# Refining a minibinder against a DUF3846 domain-containing protein

Target sequence: MTKSNMVTMVTVKASGEIVEAEVAINNLRAFQTAVGGDIQVIPYCELFEHKDIIRKCIALCDEEGKLKGKPVNRTATAMWHRGLAERLGAFRMDVLVGDIAFVFGDPEIMAQF

Starting binder: GYKDMINAYEQQLEVLNLIEKAYEKNKKLSIKKFVEPYKESHPYAYDHVIALIDVLIKRLGDEEANKKYYSKVSDMKKFIKKQLKKLRKLEQ

All structures and binding outcomes here are computational predictions, not measurements.

## Mutant 1

The binder changes are D to F at position 47 and V to L at position 55. D47 forms a salt bridge with target R74, and V55 rests against target A85 and E86.

Predicted binding is sharply reduced, and the starting design remains the current lead. No reliable complex emerges, so the lost charge pair is only a possible cause.

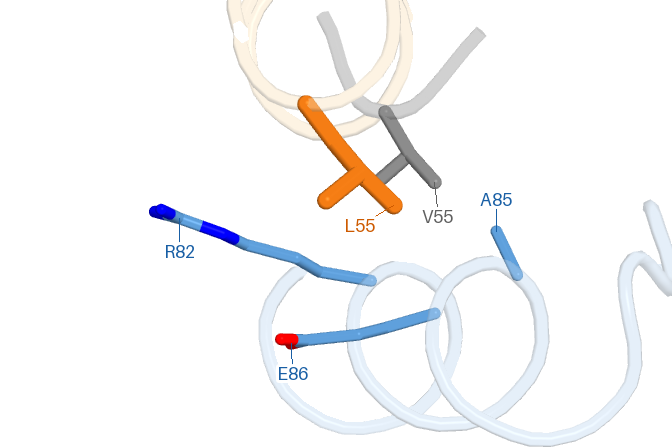
V to L at position 55 near target R82, A85 and E86, with the old side chain gray, the new one orange and the target blue. Each close-up shows one of several predicted models, with close polar atoms joined by dashes; the text goes by what most predictions agree on, which may be fewer bonds.

## Mutant 2

This mutant combines G to H at position 1, Y to M at position 9 and V to T at position 55. G1 grazes target G69, Y9 meets target V95, and V55 meets target A85 and E86.

The changes reduce predicted binding and are dropped. The new residues keep similar contacts, though binder H48 switches hydrogen bonds from the target's R92 backbone to H81. Threonine's polarity may suit its site poorly, but no change is isolated.

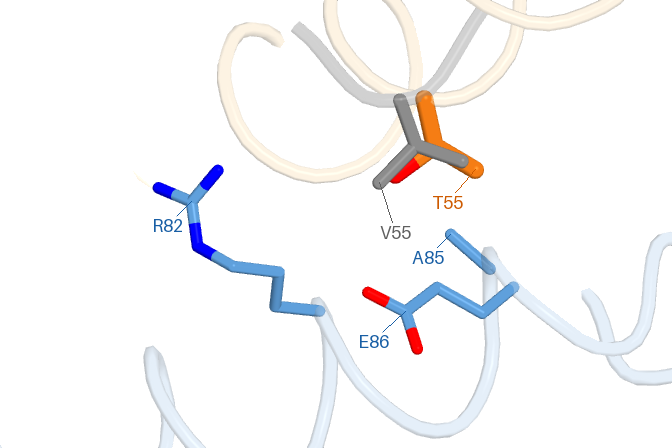
V to T at position 55, beside target R82, A85 and E86.

## Mutant 3

Next come Y to E at position 44 and V to N at position 55. Y44 lies against target V72 and R74, and V55 against target A85 and E86.

Predicted binding is greatly reduced, so neither is kept. The binder cannot be placed confidently, perhaps because both changes remove nonpolar surface from its third helix.

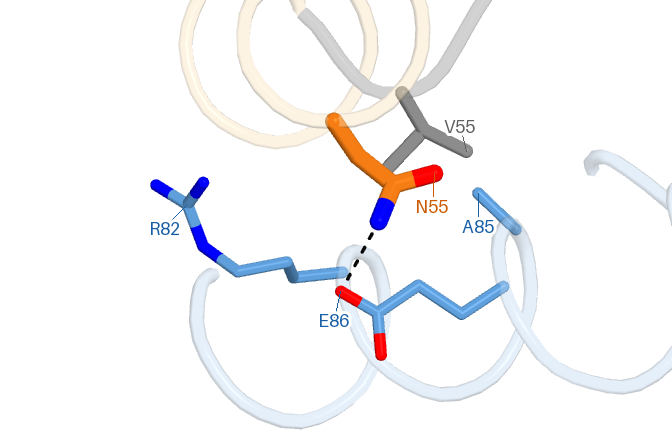
V to N at position 55, with target R82, A85 and E86.

## Mutant 4

The single change is G to T at position 1, where glycine brushes target G69.

Predicted binding is essentially unchanged, and glycine stays. T1 and binder Y9 gain hydrogen bonds to the target backbone, while binder H48 loses one. A bond at a flexible chain end may be worth little.

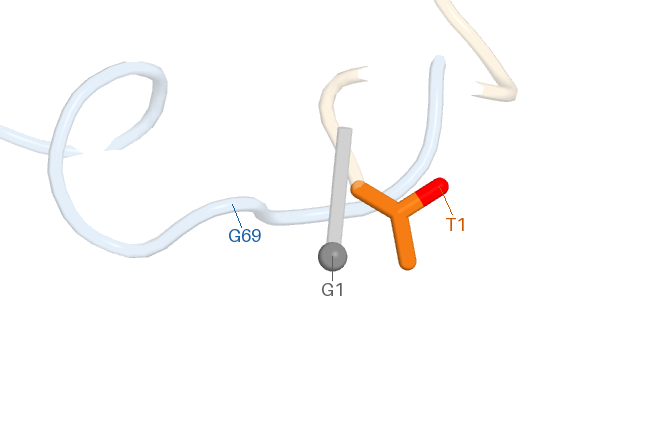
G to T at position 1, next to target G69.

## Mutant 5

Here the changes are Y to I at position 2, H to E at position 48 and M to Q at position 76. Y2 and H48 hydrogen-bond to the target backbone at L67 and R92, respectively. H48 also touches target H81 and M93, and M76 touches target F91 and M93.

With predicted binding strongly reduced, the set is discarded. There is no dependable structure, but polar replacements plausibly suit the hydrophobic target M93 poorly.

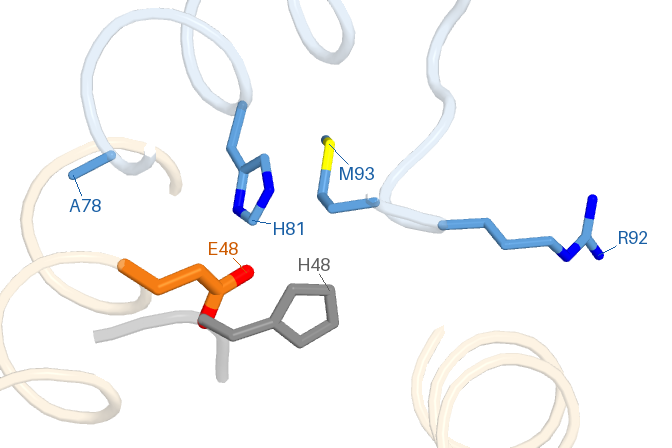
H to E at position 48, among target H81, R92 and M93.

## Mutant 6

M to Q at position 5 accompanies Y to F at position 9. M5 contacts target K66, V72, V95 and V97, while Y9 also meets V95.

Predicted binding is improved, making this the current lead. Q5 hydrogen-bonds to the backbone of target K66 and K70 while still touching V72 and V97, and F9 stays on target V95. Glutamine probably helps by combining packing with polar anchoring.

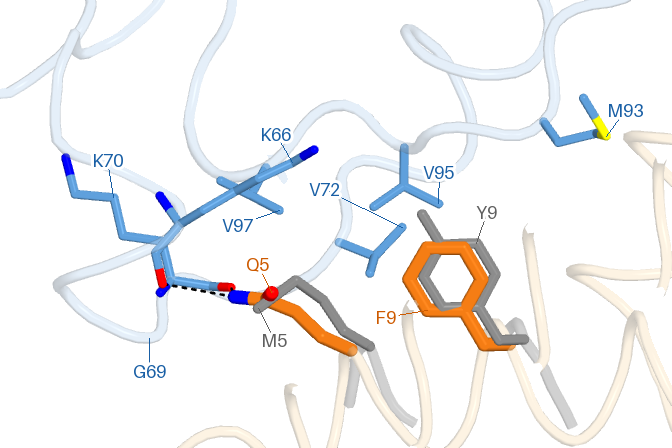
M to Q at position 5 and Y to F at position 9, near target K66, K70 and V95.

## Mutant 7

The change is K to Q at position 72, whose lysine leans on target F91.

This improves predicted binding and is carried forward. Q72 hydrogen-bonds to the backbone of target G89 and touches A90. These gains apparently outweigh the loss of several contacts with target F91.

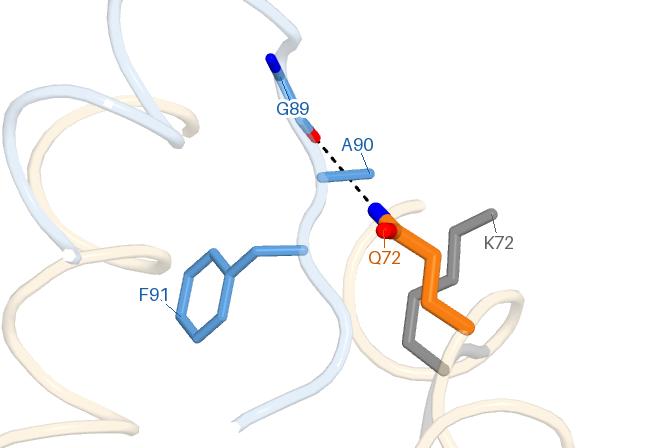
K to Q at position 72, alongside target G89, A90 and F91.

## Mutant 8

This mutant carries H to A at position 48, M to F at position 76 and I to A at position 80. All three old residues touch target M93, and H48 also meets target H81.

Predicted binding is greatly improved, and this becomes the current lead. A48 and F76 contact target M93, while A80 has no lasting target contact. Binder Y69 now reaches M93 too, and binder Q12 bonds to its backbone, although binder Q72 loses its contacts. The alanines may make room for better packing around the methionine, but credit belongs to the whole set.

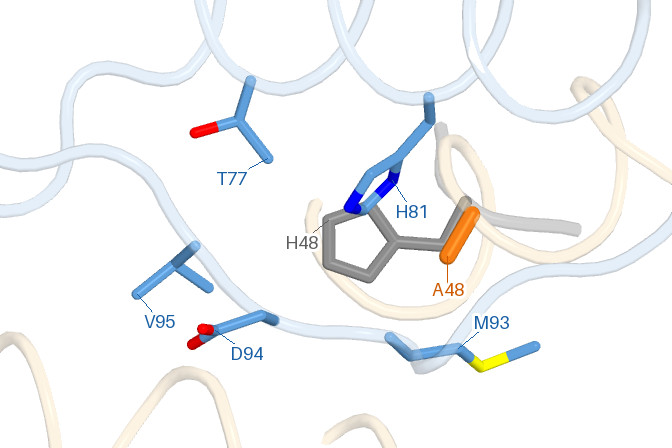
H to A at position 48, near target H81 and M93.

## Mutant 9

R to Y at position 59 replaces an arginine that forms a salt bridge with target E86 and hydrogen-bonds to its backbone.

Predicted binding holds about level, and arginine is retained. Y59 also hydrogen-bonds to E86, which may offset the lost charge pair.

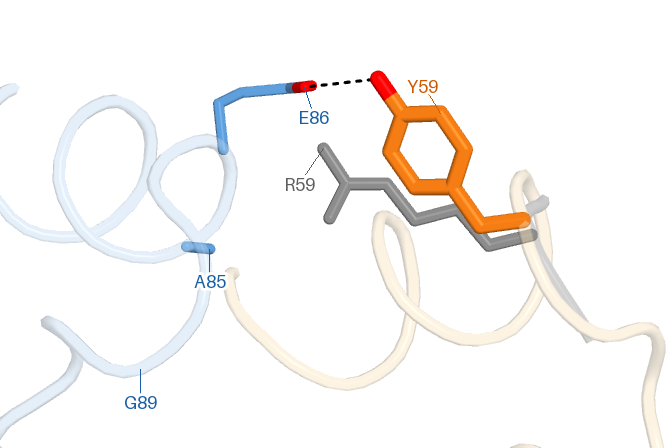
R to Y at position 59, with target A85, E86 and G89.

## Mutant 10

Q to R at position 12 is paired with F to H at position 79. Q12 touches target M93 and bonds to its backbone, while F79 covers target R92, M93 and D94.

The pair reduces predicted binding and is set aside. R12 adds a bond to the backbone of target D94, but H79 loses target M93. Thinner hydrophobic cover there may be responsible.

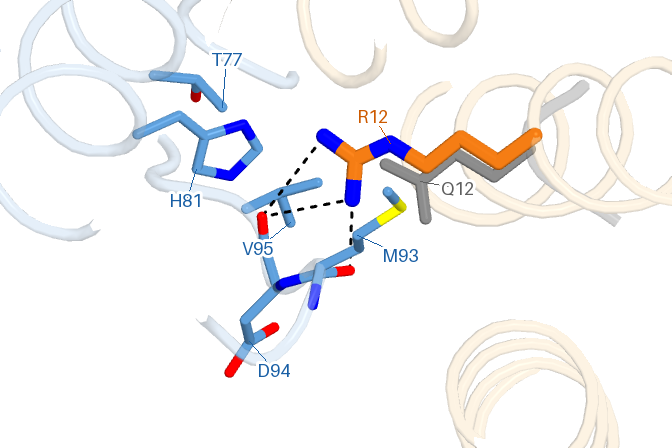
Q to R at position 12, beside target M93 and D94.

## Mutant 11

The changes are L to F at position 16 and D to N at position 54. In the current lead, L16 contacts target M93, and D54 only skims target R82.

Little changes in predicted binding, and neither is adopted. F16 still meets M93, while N54 has no stable target partner. The aspartate seems to contribute little here.

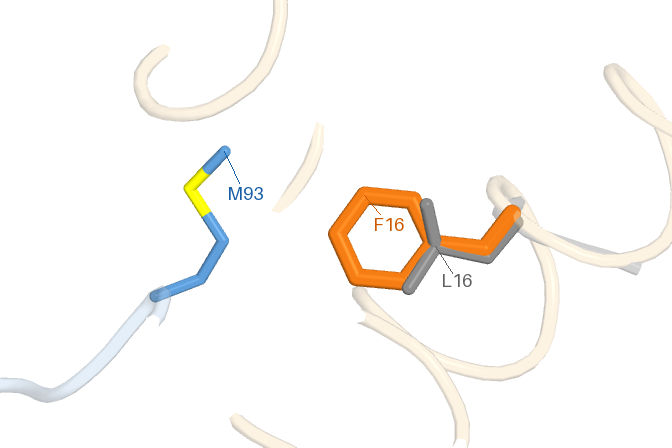
L to F at position 16, next to target M93.

## Mutant 12

F to Y at position 9 restores the starting residue where F9 lies against target D94 and V95.

Predicted binding is about the same, so F9 stays. Y9 keeps the V95 contact and hydrogen-bonds to target K66 and D94, perhaps merely replacing bonds to water. This suggests that binder Q5 drove the gain in mutant 6.

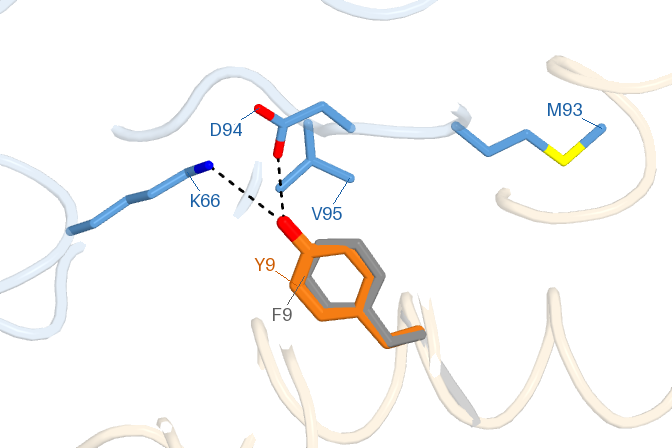
F to Y at position 9, among target K66, D94 and V95.

## Mutant 13

Q to N at position 5 joins R to Y at position 59. Q5 bonds to the backbone of target K66 and K70, and R59 pairs with target E86.

Predicted binding is reduced, and the current lead stands. Y59 again bonds to E86, but N5 keeps only the K70 bond. Since the tyrosine alone is neutral, asparagine's shorter reach is the likely cause.

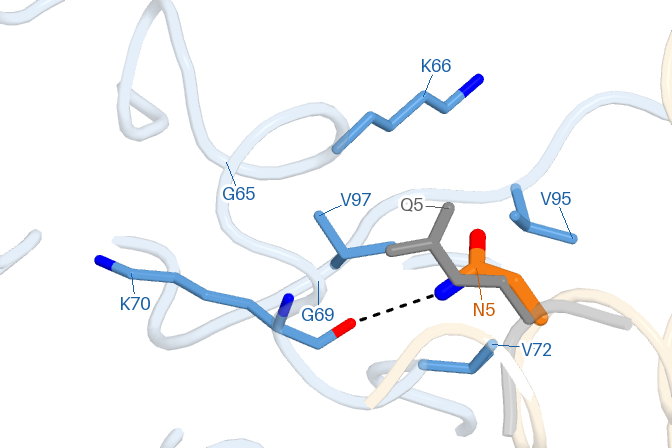
Q to N at position 5, near target K66, K70 and V97.

## Mutant 14

This mutant has D to T at position 47 and F to W at position 76. D47 pairs with target R74 and touches A78, while F76 sits against target M93.

Reduced predicted binding rules the pair out. T47 loses the salt bridge. W76 gains contacts with target F91 and R92, but binder L16 and A48 lose M93, and binder Q12 loses its bond there. Either the missing charge or tryptophan's bulk could be responsible.

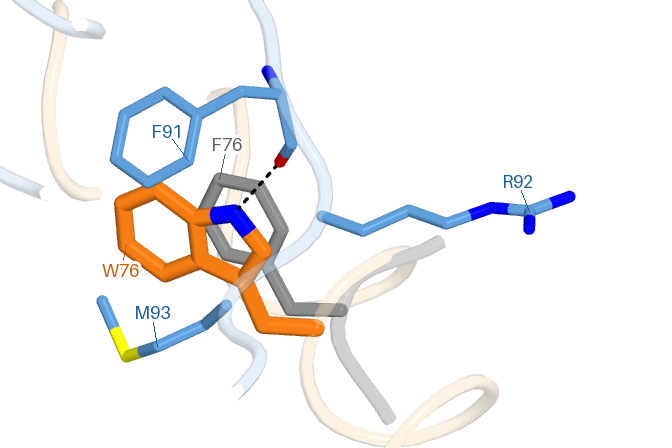
F to W at position 76, with target F91, R92 and M93.

## Mutant 15

The changes are D to E at position 4, Q to L at position 5 and A to G at position 51. D4 contacts target P71 and V72, Q5 bonds to target K66 and K70, and A51 meets target H81 and R82.

Predicted binding is heavily reduced, and none is kept. E4 preserves its contacts, but L5 cannot make the side-chain hydrogen bonds, and G51 hardly reaches the target. Glycine may also destabilize its helix.

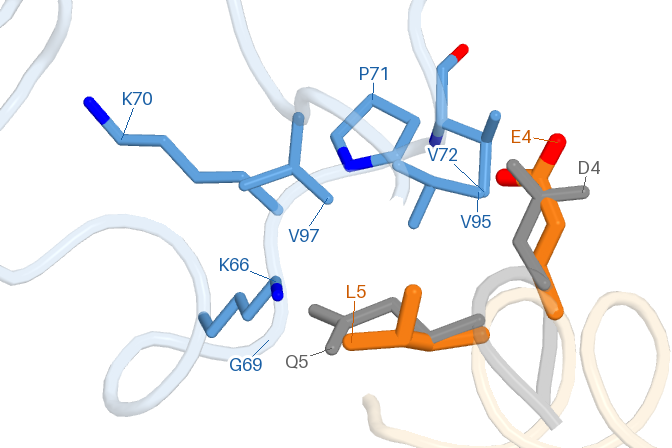
Q to L at position 5 and D to E at position 4, near target K66, K70, P71 and V72.

## Mutant 16

F to L at position 9 comes with F to L at position 79. F9 contacts target D94 and V95, and F79 spans target R92 to D94.

The result is greatly reduced predicted binding, so both rings stay. L9 only grazes the target, L79 retains just target M93, and binder Q5 and Q12 lose bonds to the target's K66 and M93 backbone. Leucine is probably too small at one or both sites.

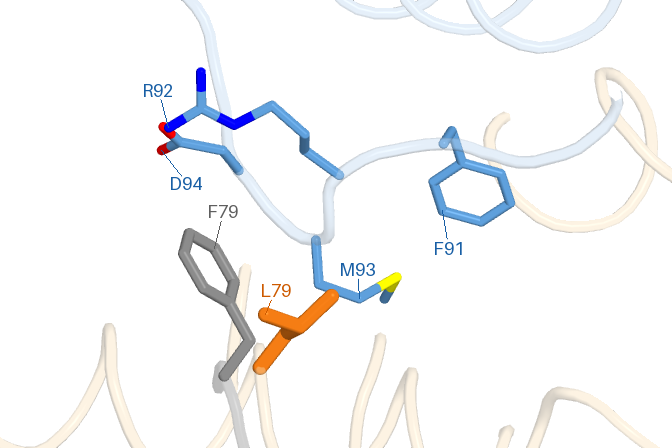
F to L at position 79, beside target R92, M93 and D94.

## What the target wants

The best design overall is mutant 8, which inherits the changes of mutants 6 and 7. Its predicted binding is greatly improved over the start.

Final binder: GYKDQINAFEQQLEVLNLIEKAYEKNKKLSIKKFVEPYKESHPYAYDAVIALIDVLIKRLGDEEANKKYYSQVSDFKKFAKKQLKKLRKLEQ

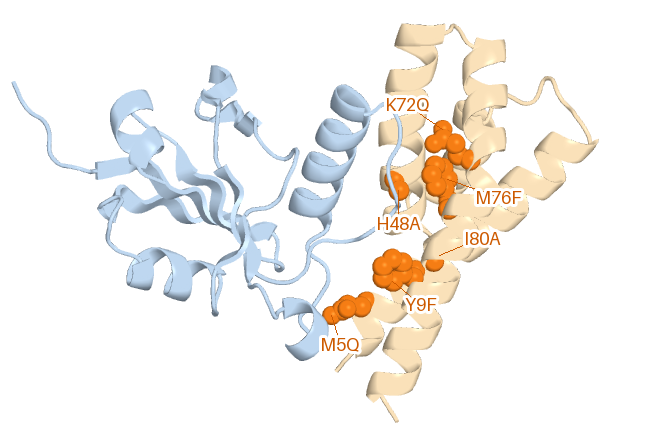
The final complex, with the target pale blue, the binder pale orange and side chains that differ from the start as orange spheres.

The predictions favor a largely hydrophobic enclosure for target M93, built from binder L16, A48, Y69, F76 and F79, with a small residue at position 80. They also favor glutamines at binder positions 5 and 12 that bond to the target backbone, and an aromatic ring at position 9. On its third helix, the preferred binder keeps Y44 and acidic D47 against target R74, compact A51 and V55, and a hydrogen-bond donor at position 59 for target E86.

The predictions disfavor a shorter or nonpolar residue at position 5, added polarity or excess bulk around target M93, leucines replacing the rings at positions 9 and 79, and the loss of binder D47 or V55. Most of these cautions come from combined changes, so each is tentative.